# Single and combined replacements in a minibinder against Phosphoenolpyruvate guanylyltransferase from Gordonia

The target is Phosphoenolpyruvate guanylyltransferase from Gordonia; the sequence shown may be one domain of it.

Target sequence: MDHSAVDMSVDLSAATGSPAAGGATVAAVLAVKSLQRAKSRLVATLSAATGHDEPTTRGSLVLAMFLDTVEALRGAGVSRVVVVSPDDEVLDAARRAGTHGLPEVDSPTTGSGLNSAFGHGARWARETWPDSTRLVFVQADLPAATSDSLRAVLREAPAHRLSFLTDRDGTGTVLLHGNLLPDETGALDDAPRFGPGSAAAHRAAGAVELDPAHTRWIDLRTDVDTATDLVAARALGIGPHTAEALRRL

Starting binder, the first template: DEEYVKNFDYDNFDYSDPSNNPIIVKLAEALDKASKSGSPDAEEYFRLYLLVLRRYLFGIESEADIRRR

Predicted complex (target, then binder):
Amino acid sequence: MDHSAVDMSVDLSAATGSPAAGGATVAAVLAVKSLQRAKSRLVATLSAATGHDEPTTRGSLVLAMFLDTVEALRGAGVSRVVVVSPDDEVLDAARRAGTHGLPEVDSPTTGSGLNSAFGHGARWARETWPDSTRLVFVQADLPAATSDSLRAVLREAPAHRLSFLTDRDGTGTVLLHGNLLPDETGALDDAPRFGPGSAAAHRAAGAVELDPAHTRWIDLRTDVDTATDLVAARALGIGPHTAEALRRL
Amino acid sequence: DEEYVKNFDYDNFDYSDPSNNPIIVKLAEALDKASKSGSPDAEEYFRLYLLVLRRYLFGIESEADIRRR
Repeated sequence: MDHSAVDMSVDLSAATGSPAAGGATVAAVLAVKSLQRAKSRLVATLSAATGHDEPTTRGSLVLAMFLDTVEALRGAGVSRVVVVSPDDEVLDAARRAGTHGLPEVDSPTTGSGLNSAFGHGARWARETWPDSTRLVFVQADLPAATSDSLRAVLREAPAHRLSFLTDRDGTGTVLLHGNLLPDETGALDDAPRFGPGSAAAHRAAGAVELDPAHTRWIDLRTDVDTATDLVAARALGIGPHTAEALRRL
Repeated sequence: DEEYVKNFDYDNFDYSDPSNNPIIVKLAEALDKASKSGSPDAEEYFRLYLLVLRRYLFGIESEADIRRR
């Protein structure tokens, strides 16, 4: 009988999501509220500036910013995208863009928070794409986001089990990324803590802040809530859907 | 800083330049302060805010031309 040593291979990599052949191990989750209530301050301001009514302004702009965000993600090589929304127009747009539209299950009277929608998307992604042990949660209002910046973030984020990128003022979160072991990915259902003060909340939950000096990726950090934000985003360069929507106002 | 917004050259500024001028942020701040204090200046700051916004987003066209779209 041979004297064979037992090989106790232990995965020593902190980035255990080693790229699978074929490349697409990350899945993205976006959550989009009803268009009728989205961006009320931005919509009201633009309606006053242009003379268009609020429903016309809202339908042209909010959906356009979402489409540009999705297309930047897909241009970064993220082929697995799920969009959670109560709004059929958003779901239809997601499907036409080649992504998955997932209806919200909660009734409007009980309230479905942004983080509940992200959790629903994470569960669905885990069930649909069990080999995607990386999830990225992304705000849907990033019309200046570029595929190059997203690719850079997605290259650096897997060094950490949980990591995030802040908005322009450093108090909010535009992106949260999880890179967990296959038997741990259920924890991503409850990882999102988006909302006011979310940078502090994600940090307290153990997420690592990417670029804590705030010197990189200004395009990704420029989420659009106000008309001032939209001007900043336009100065950086906006995607074609948002540019066309603005032209038609 | 109300002096900044009052002295800004609205007619000769290059709104197509990607430079990061603070005028729209300062107008938003001036408007917020004036609105909360009930100042009569709030109406003028709002008018200027919309003017600057339109010029950044739509270029330097007359407000009447933009409304005809």

No laboratory measurements enter this account: the structures and the effects on binding are all computational predictions.

## R54P, Y56F and F58A

The first mutant changes three residues of the binder's helix 3. In the template, the R54 side chain hydrogen-bonds to the backbone of the target's A49 and lies against that residue. Y56 rests on V231, and its own backbone hydrogen-bonds to R234. F58 covers T50 and L249.

Flagging R54P, Y56F and F58A together: probably far looser than the template, which therefore stands. No reliable pose is predicted, so the new contacts cannot be read. Proline fits poorly inside a helix and may contribute, but the three effects cannot be separated.

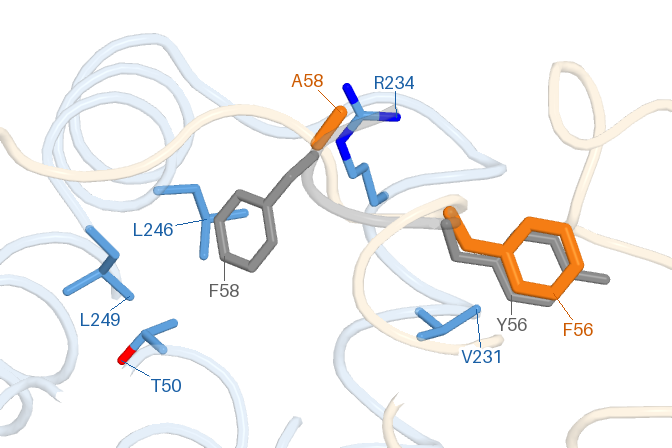
Close-up of Y56F and F58A, the mutant laid onto the template's pose, with the old side chains gray, the new ones orange and the target's T50, V231, R234, L246 and L249 blue. Here and below, any dashes link polar atoms that lie close in one sampled model; a bond that most other predictions lack is treated as absent in the text.

## D41K, F46Y and Y56F

D41 lies in a loop of the binder and has no lasting contact with the target. F46, in helix 3, only grazes the target's A48. Y56 sits against V231, with its backbone hydrogen-bonded to R234.

Once the D41K, F46Y and Y56F mutant is adopted, the binder is predicted to bind the target far more tightly, and it becomes the new template. K41 still touches nothing and Y46 still only grazes A48. F56 keeps its place on V231 without the backbone bond to R234, while the binder's R69 gains a hydrogen bond to H52. A purely apolar ring may suit V231 better than a phenol, though the gain belongs to the three replacements jointly.

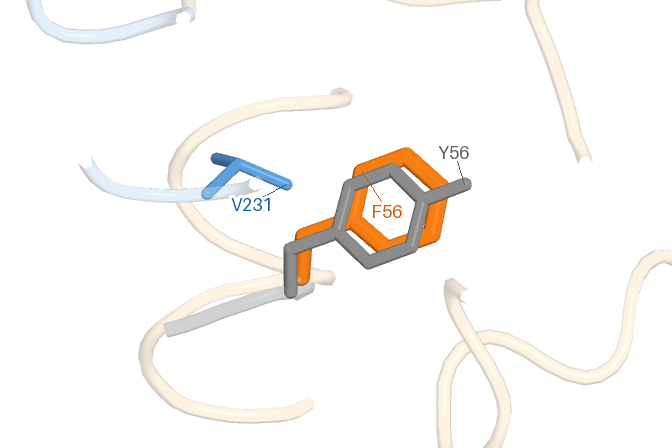
Close-up of Y56F beside the target's V231.

## Y46V, F58R and I66L

Y46 has only its slight contact with the target's A48. F58 lies on T50 and L249, and I66, in the binder's helix 4, also rests on T50.

One would expect the Y46V, F58R and I66L mutant, compared with the template, to bind the target far more weakly; the template is kept. The predicted pose is too uncertain to assign new contacts. Arginine at position 58 would set a charge near the apolar L249, a plausible handicap, but the joint change does not isolate it.

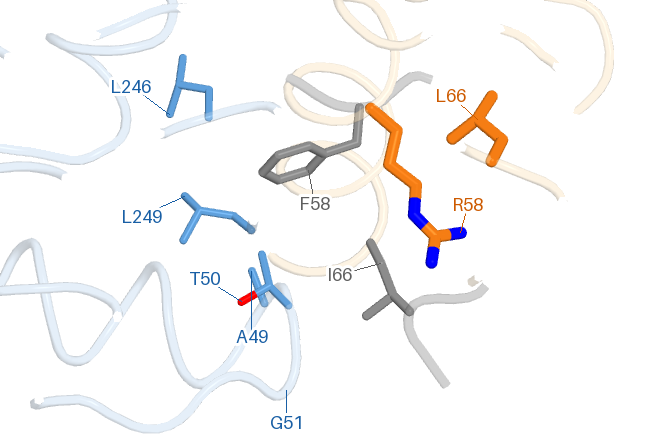
Close-up of F58R and I66L, with the target's A49, T50, G51, L246 and L249.

## I66F

Here I66 is replaced alone. Its one contact in the template is with the target's T50.

Flagging I66F: probably far looser than the template, which is retained. Yet F66 still rests on T50, and no other contact is seen to change. The contacts do not explain this result.

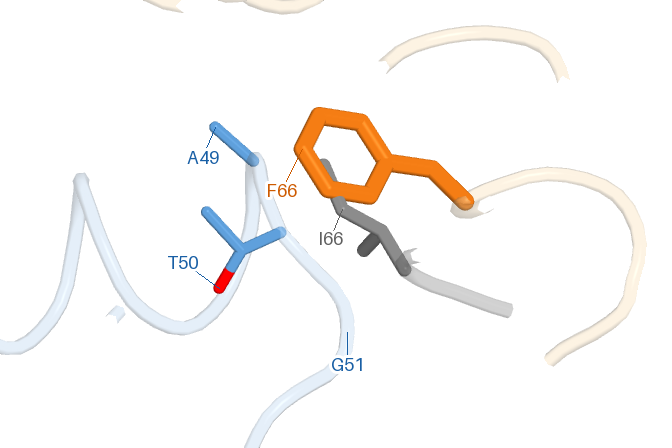
Close-up of I66F, with the target's A49, T50 and G51.

## I66L

The same isoleucine, again resting on the target's T50, is now exchanged for its isomer leucine.

Once the I66L mutant is adopted, the binder is predicted to bind the target about as before, so the template does not change. L66 makes no lasting contact with the target. The side chain's touch on T50 therefore seems to contribute little.

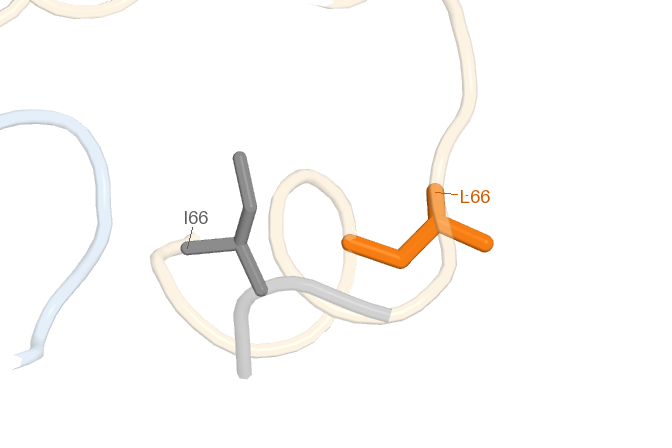
Close-up of I66L, the old binder laid onto the new pose, where no target residue is close enough to be drawn.

## I66W

Tryptophan, the largest side chain, now replaces I66 and its contact with the target's T50.

One would expect the I66W mutant, compared with the template, to bind the target about equally tightly, and the template stays. W66 settles on no target residue, and the hydrogen bond between the binder's R69 and the target's H52 disappears. Neither contact appears essential. Since tryptophan is tolerated, bulk alone is not a sufficient reason for the poor result of I66F.

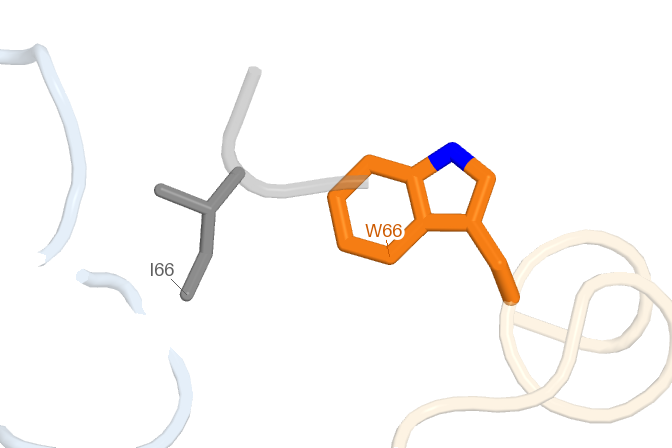
Close-up of I66W, the old binder laid onto the new pose, where no target residue is close enough to be drawn.

## L57W

L57, in the binder's helix 3, lies across the target's L230, V231 and R234.

Flagging L57W: probably far looser than the template, which is kept. This is despite added contacts: W57 holds all three residues, reaches L246 as well, and hydrogen-bonds to R234 through its backbone. The R54 side chain also gains a hydrogen bond to the backbone of A49. However, F56 loses V231 and R69 loses its bond to H52. The bulky indole may crowd F56 out of its place.

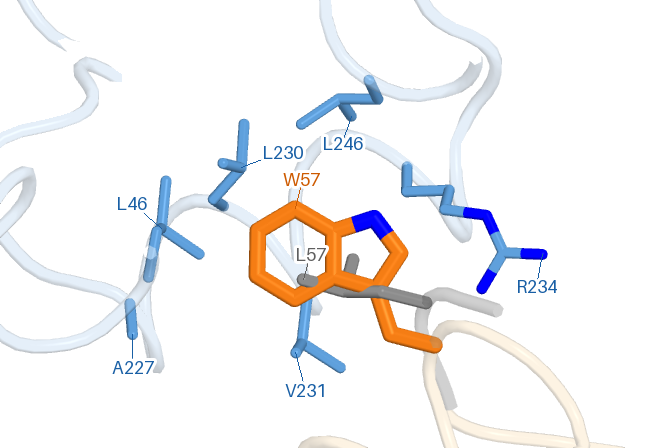
Close-up of L57W, with the target's L46, A227, L230, V231, R234 and L246.

## I66T

I66 is replaced once more, this time by a smaller, polar residue; the contact at stake is again the target's T50.

Once the I66T mutant is adopted, the binder is predicted to bind the target much as before, and the template remains. T66 has no lasting contact. R54 gains a side-chain hydrogen bond to the backbone of the target's A49 but loses its close packing there, and the bond from R69 to H52 is lost. The small net effect suggests that position 66 does not depend on an apolar side chain.

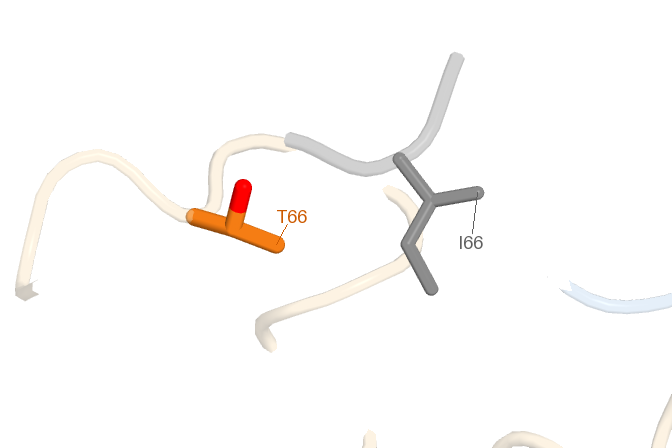
Close-up of I66T, the old binder laid onto the new pose, where no target residue is close enough to be drawn.

## L57P

L57, which covers the target's L230, V231 and R234, is now replaced by proline.

One would expect the L57P mutant, compared with the template, to bind the target more weakly, and the template is unchanged. The binder adopts a different pose, in which P57 has no lasting contact. Proline's poor fit within a helix probably disturbs helix 3 here.

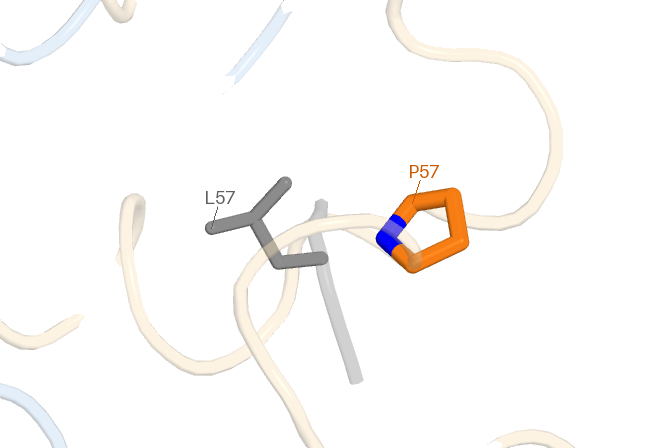
Close-up of L57P, the old binder laid onto the new pose, where no target residue is close enough to be drawn.

## R54E

In the current template, R54 lies against the target's A49. The replacement reverses its charge and shortens the side chain.

Flagging R54E: probably far looser than the template, which stands. E54 only grazes A49. I66 loses T50 and R69 loses H52, but both contacts are also missing in the nearly neutral I66W mutant. The poorer cover of A49 by the shorter side chain is a likelier cause.

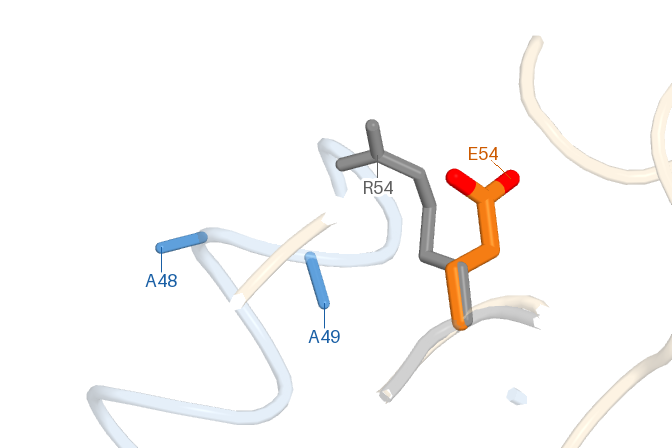
Close-up of R54E, with the target's A48 and A49.

## L53F, F56L and R69K

L53 and F56 are in the binder's helix 3, where they touch the target's A227 and V231 respectively. R69, in the tail, hydrogen-bonds to H52 and lies against it.

Once the L53F, F56L and R69K mutant is adopted, the binder is predicted to bind the target far more loosely; the template is retained. F53 spreads over T45, L46, A49, A227 and V231, L56 stays on V231, and K69 only grazes A49 and T50. Y49 now touches T45, while L57 and F58 reach L246. In exchange, I24 leaves V231 and Y49 loses its hydrogen bonds to T228, through both that residue's side chain and its backbone. The larger ring at position 53 may displace Y49, but the three replacements remain entangled.

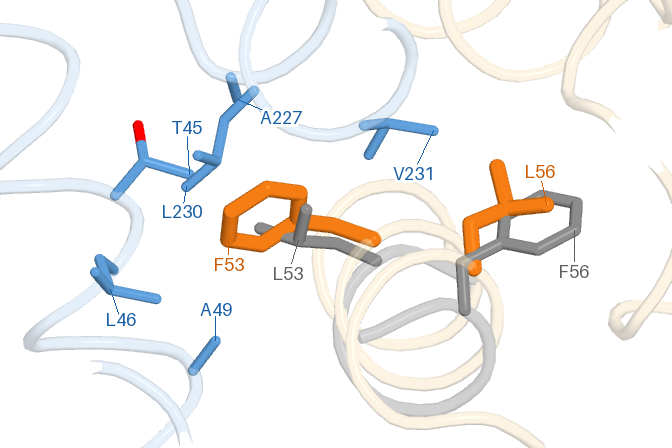
Close-up of L53F and F56L, with the target's T45, L46, A49, A227, L230 and V231.

## L53M

L53 is now replaced alone, by a flexible side chain of similar size. The contact concerned is with the target's A227.

One would expect the L53M mutant, compared with the template, to bind the target far more weakly, so the template is kept. M53 nevertheless stays on A227. Y49 gains T45, F58 gains L246, and the R54 side chain hydrogen-bonds to the backbone of A49. Nothing in these contacts accounts for the loss.

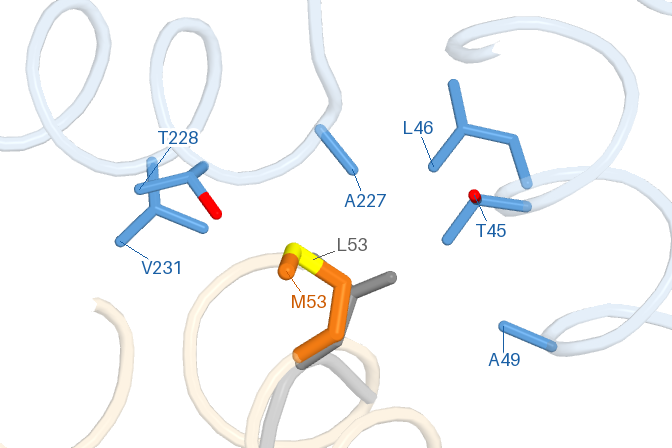
Close-up of L53M, with the target's T45, L46, A49, A227, T228 and V231.

## F56W

F56 rests on the target's V231; the replacement is a larger aromatic residue.

Flagging F56W: probably indistinguishable from the template, which stays in place. The pose shifts, and W56 covers V231, R234 and A235. The binder's N21 now touches A235 and hydrogen-bonds to its backbone, while V25 meets V231. Against this, I24 loses V231, R54 loses A49 and I66 loses T50. Gains and losses may simply offset each other.

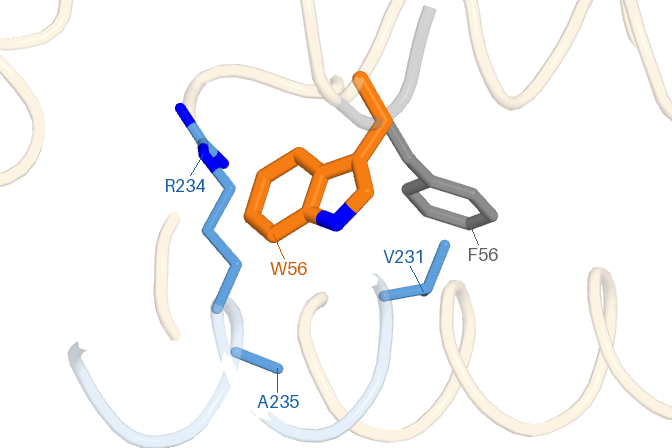
Close-up of F56W, with the target's V231, R234 and A235.

## N21L

N21, in the binder's helix 2, has no lasting contact with the target in the template.

Once the N21L mutant is adopted, the binder is predicted to bind the target more tightly, and it becomes the new template. L21 lies on the target's A235. The pose shifts: V25 meets A232, A28 meets V231, and E29 forms a salt bridge with R168. I24 leaves V231, and R69 loses its bond to H52. An apolar side chain probably suits the alanine surface better than an amide does.

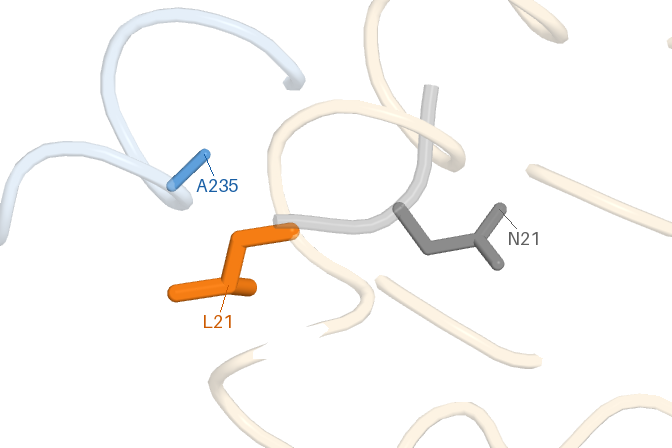
Close-up of N21L, the old binder laid onto the new pose, with the target's A235.

## L53E

In the new template, L53 lies between the target's A49 and A227. Glutamate brings a negative charge to that place.

One would expect the L53E mutant, compared with the template, to bind the target far more weakly; the template is unchanged. No dependable pose is predicted. A charged group is probably ill suited to these two alanines.

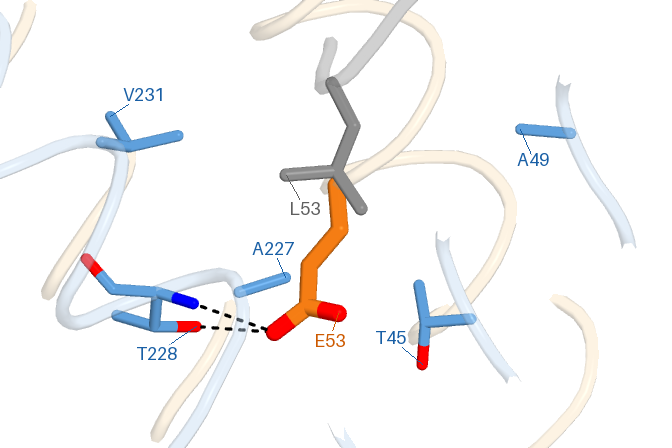
Close-up of L53E, with the target's T45, A49, A227, T228 and V231.

## A28S, F56M and E61S

A28, in helix 2, touches the target's V231. F56 now covers V231, R234 and A235, whereas E61, in a loop, touches nothing.

Flagging A28S, F56M and E61S together: probably far looser than the template, which is kept. S28 turns to T228, M56 retains only V231, and S61 remains without contact. The hydrogen bonds from D32 and Y49 to T228 are lost. Their absence may weaken the polar part of the interface, but no single replacement can be blamed.

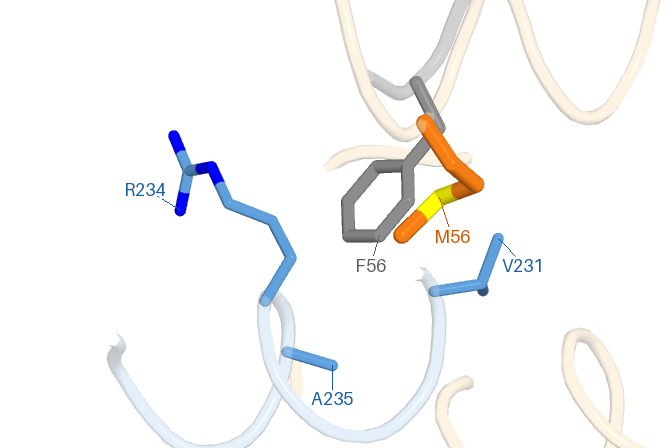
Close-up of F56M, with the target's V231, R234 and A235.

## A28R, R54L and F58I

A28 rests on the target's V231. The R54 side chain lies on A49 and hydrogen-bonds to its backbone, and F58 covers L46, T50, L246 and L249.

Once the A28R, R54L and F58I mutant is adopted, the binder is predicted to bind the target far more loosely, and the template stands. The pose is too uncertain for contacts to be read. A long, charged arginine may not fit where A28 meets V231, though the other two replacements could matter as much.

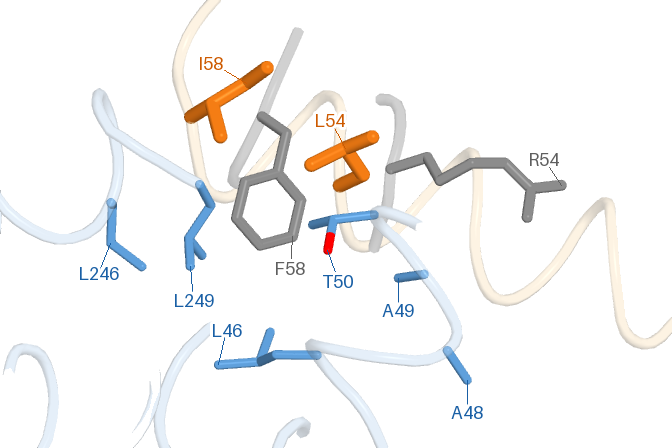
Close-up of R54L and F58I, with the target's L46, A48, A49, T50, L246 and L249.

## The resulting binder

The best design is the N21L mutant, which also carries D41K, F46Y and Y56F. It is predicted to bind far more tightly than the starting binder.

Final binder: DEEYVKNFDYDNFDYSDPSNLPIIVKLAEALDKASKSGSPKAEEYYRLYLLVLRRFLFGIESEADIRRR

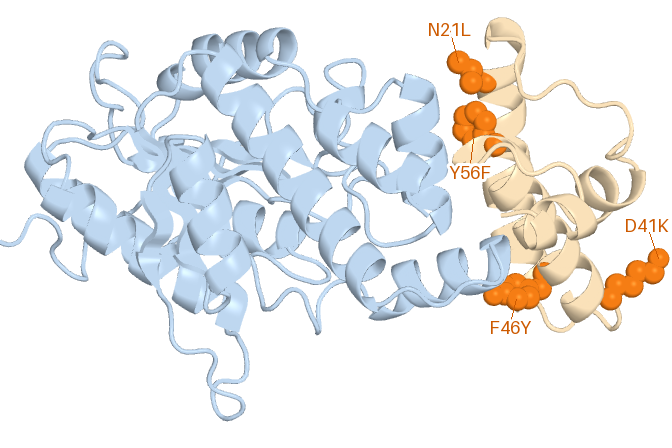
The whole final complex, target pale blue and binder pale orange, with the side chains that differ from the start shown as orange spheres.

## What this target wants from a binder

The predictions favor an apolar binder face against two stretches of the target, T45 to T50 and A227 to A235, framed by a few polar contacts.

Position 53 is the most exacting: leucine is favored beside A49 and A227, since methionine and glutamate each fail alone and phenylalanine fails in company. Leucine is also favored at 57, against L230, V231 and R234, where both tryptophan and proline are predicted to weaken binding. At 56 an aromatic side chain is the safer choice. Phenylalanine and tryptophan appear equivalent, while leucine and methionine occur only in weaker combinations. F58 covers L46, T50, L246 and L249, and every combination that removes it is weaker, although it is never tested alone.

Arginine is favored at 54, where it covers A49 and can bond to its backbone; glutamate alone is much weaker. Y49 and D32 offer hydrogen bonds to T228, and E29 a salt bridge to R168. These are worth keeping, though none is tested directly. In helix 2, leucine at 21 suits A235, and the small A28 is best left alone, with the caution that its replacements were never isolated.

Position 66 tolerates leucine, tryptophan and threonine but not phenylalanine, for reasons the contacts do not show. What to avoid, then, is charge among the alanines, proline within helix 3, and the assumption that more contacts mean tighter binding: L57W gains several and is still predicted to be far weaker.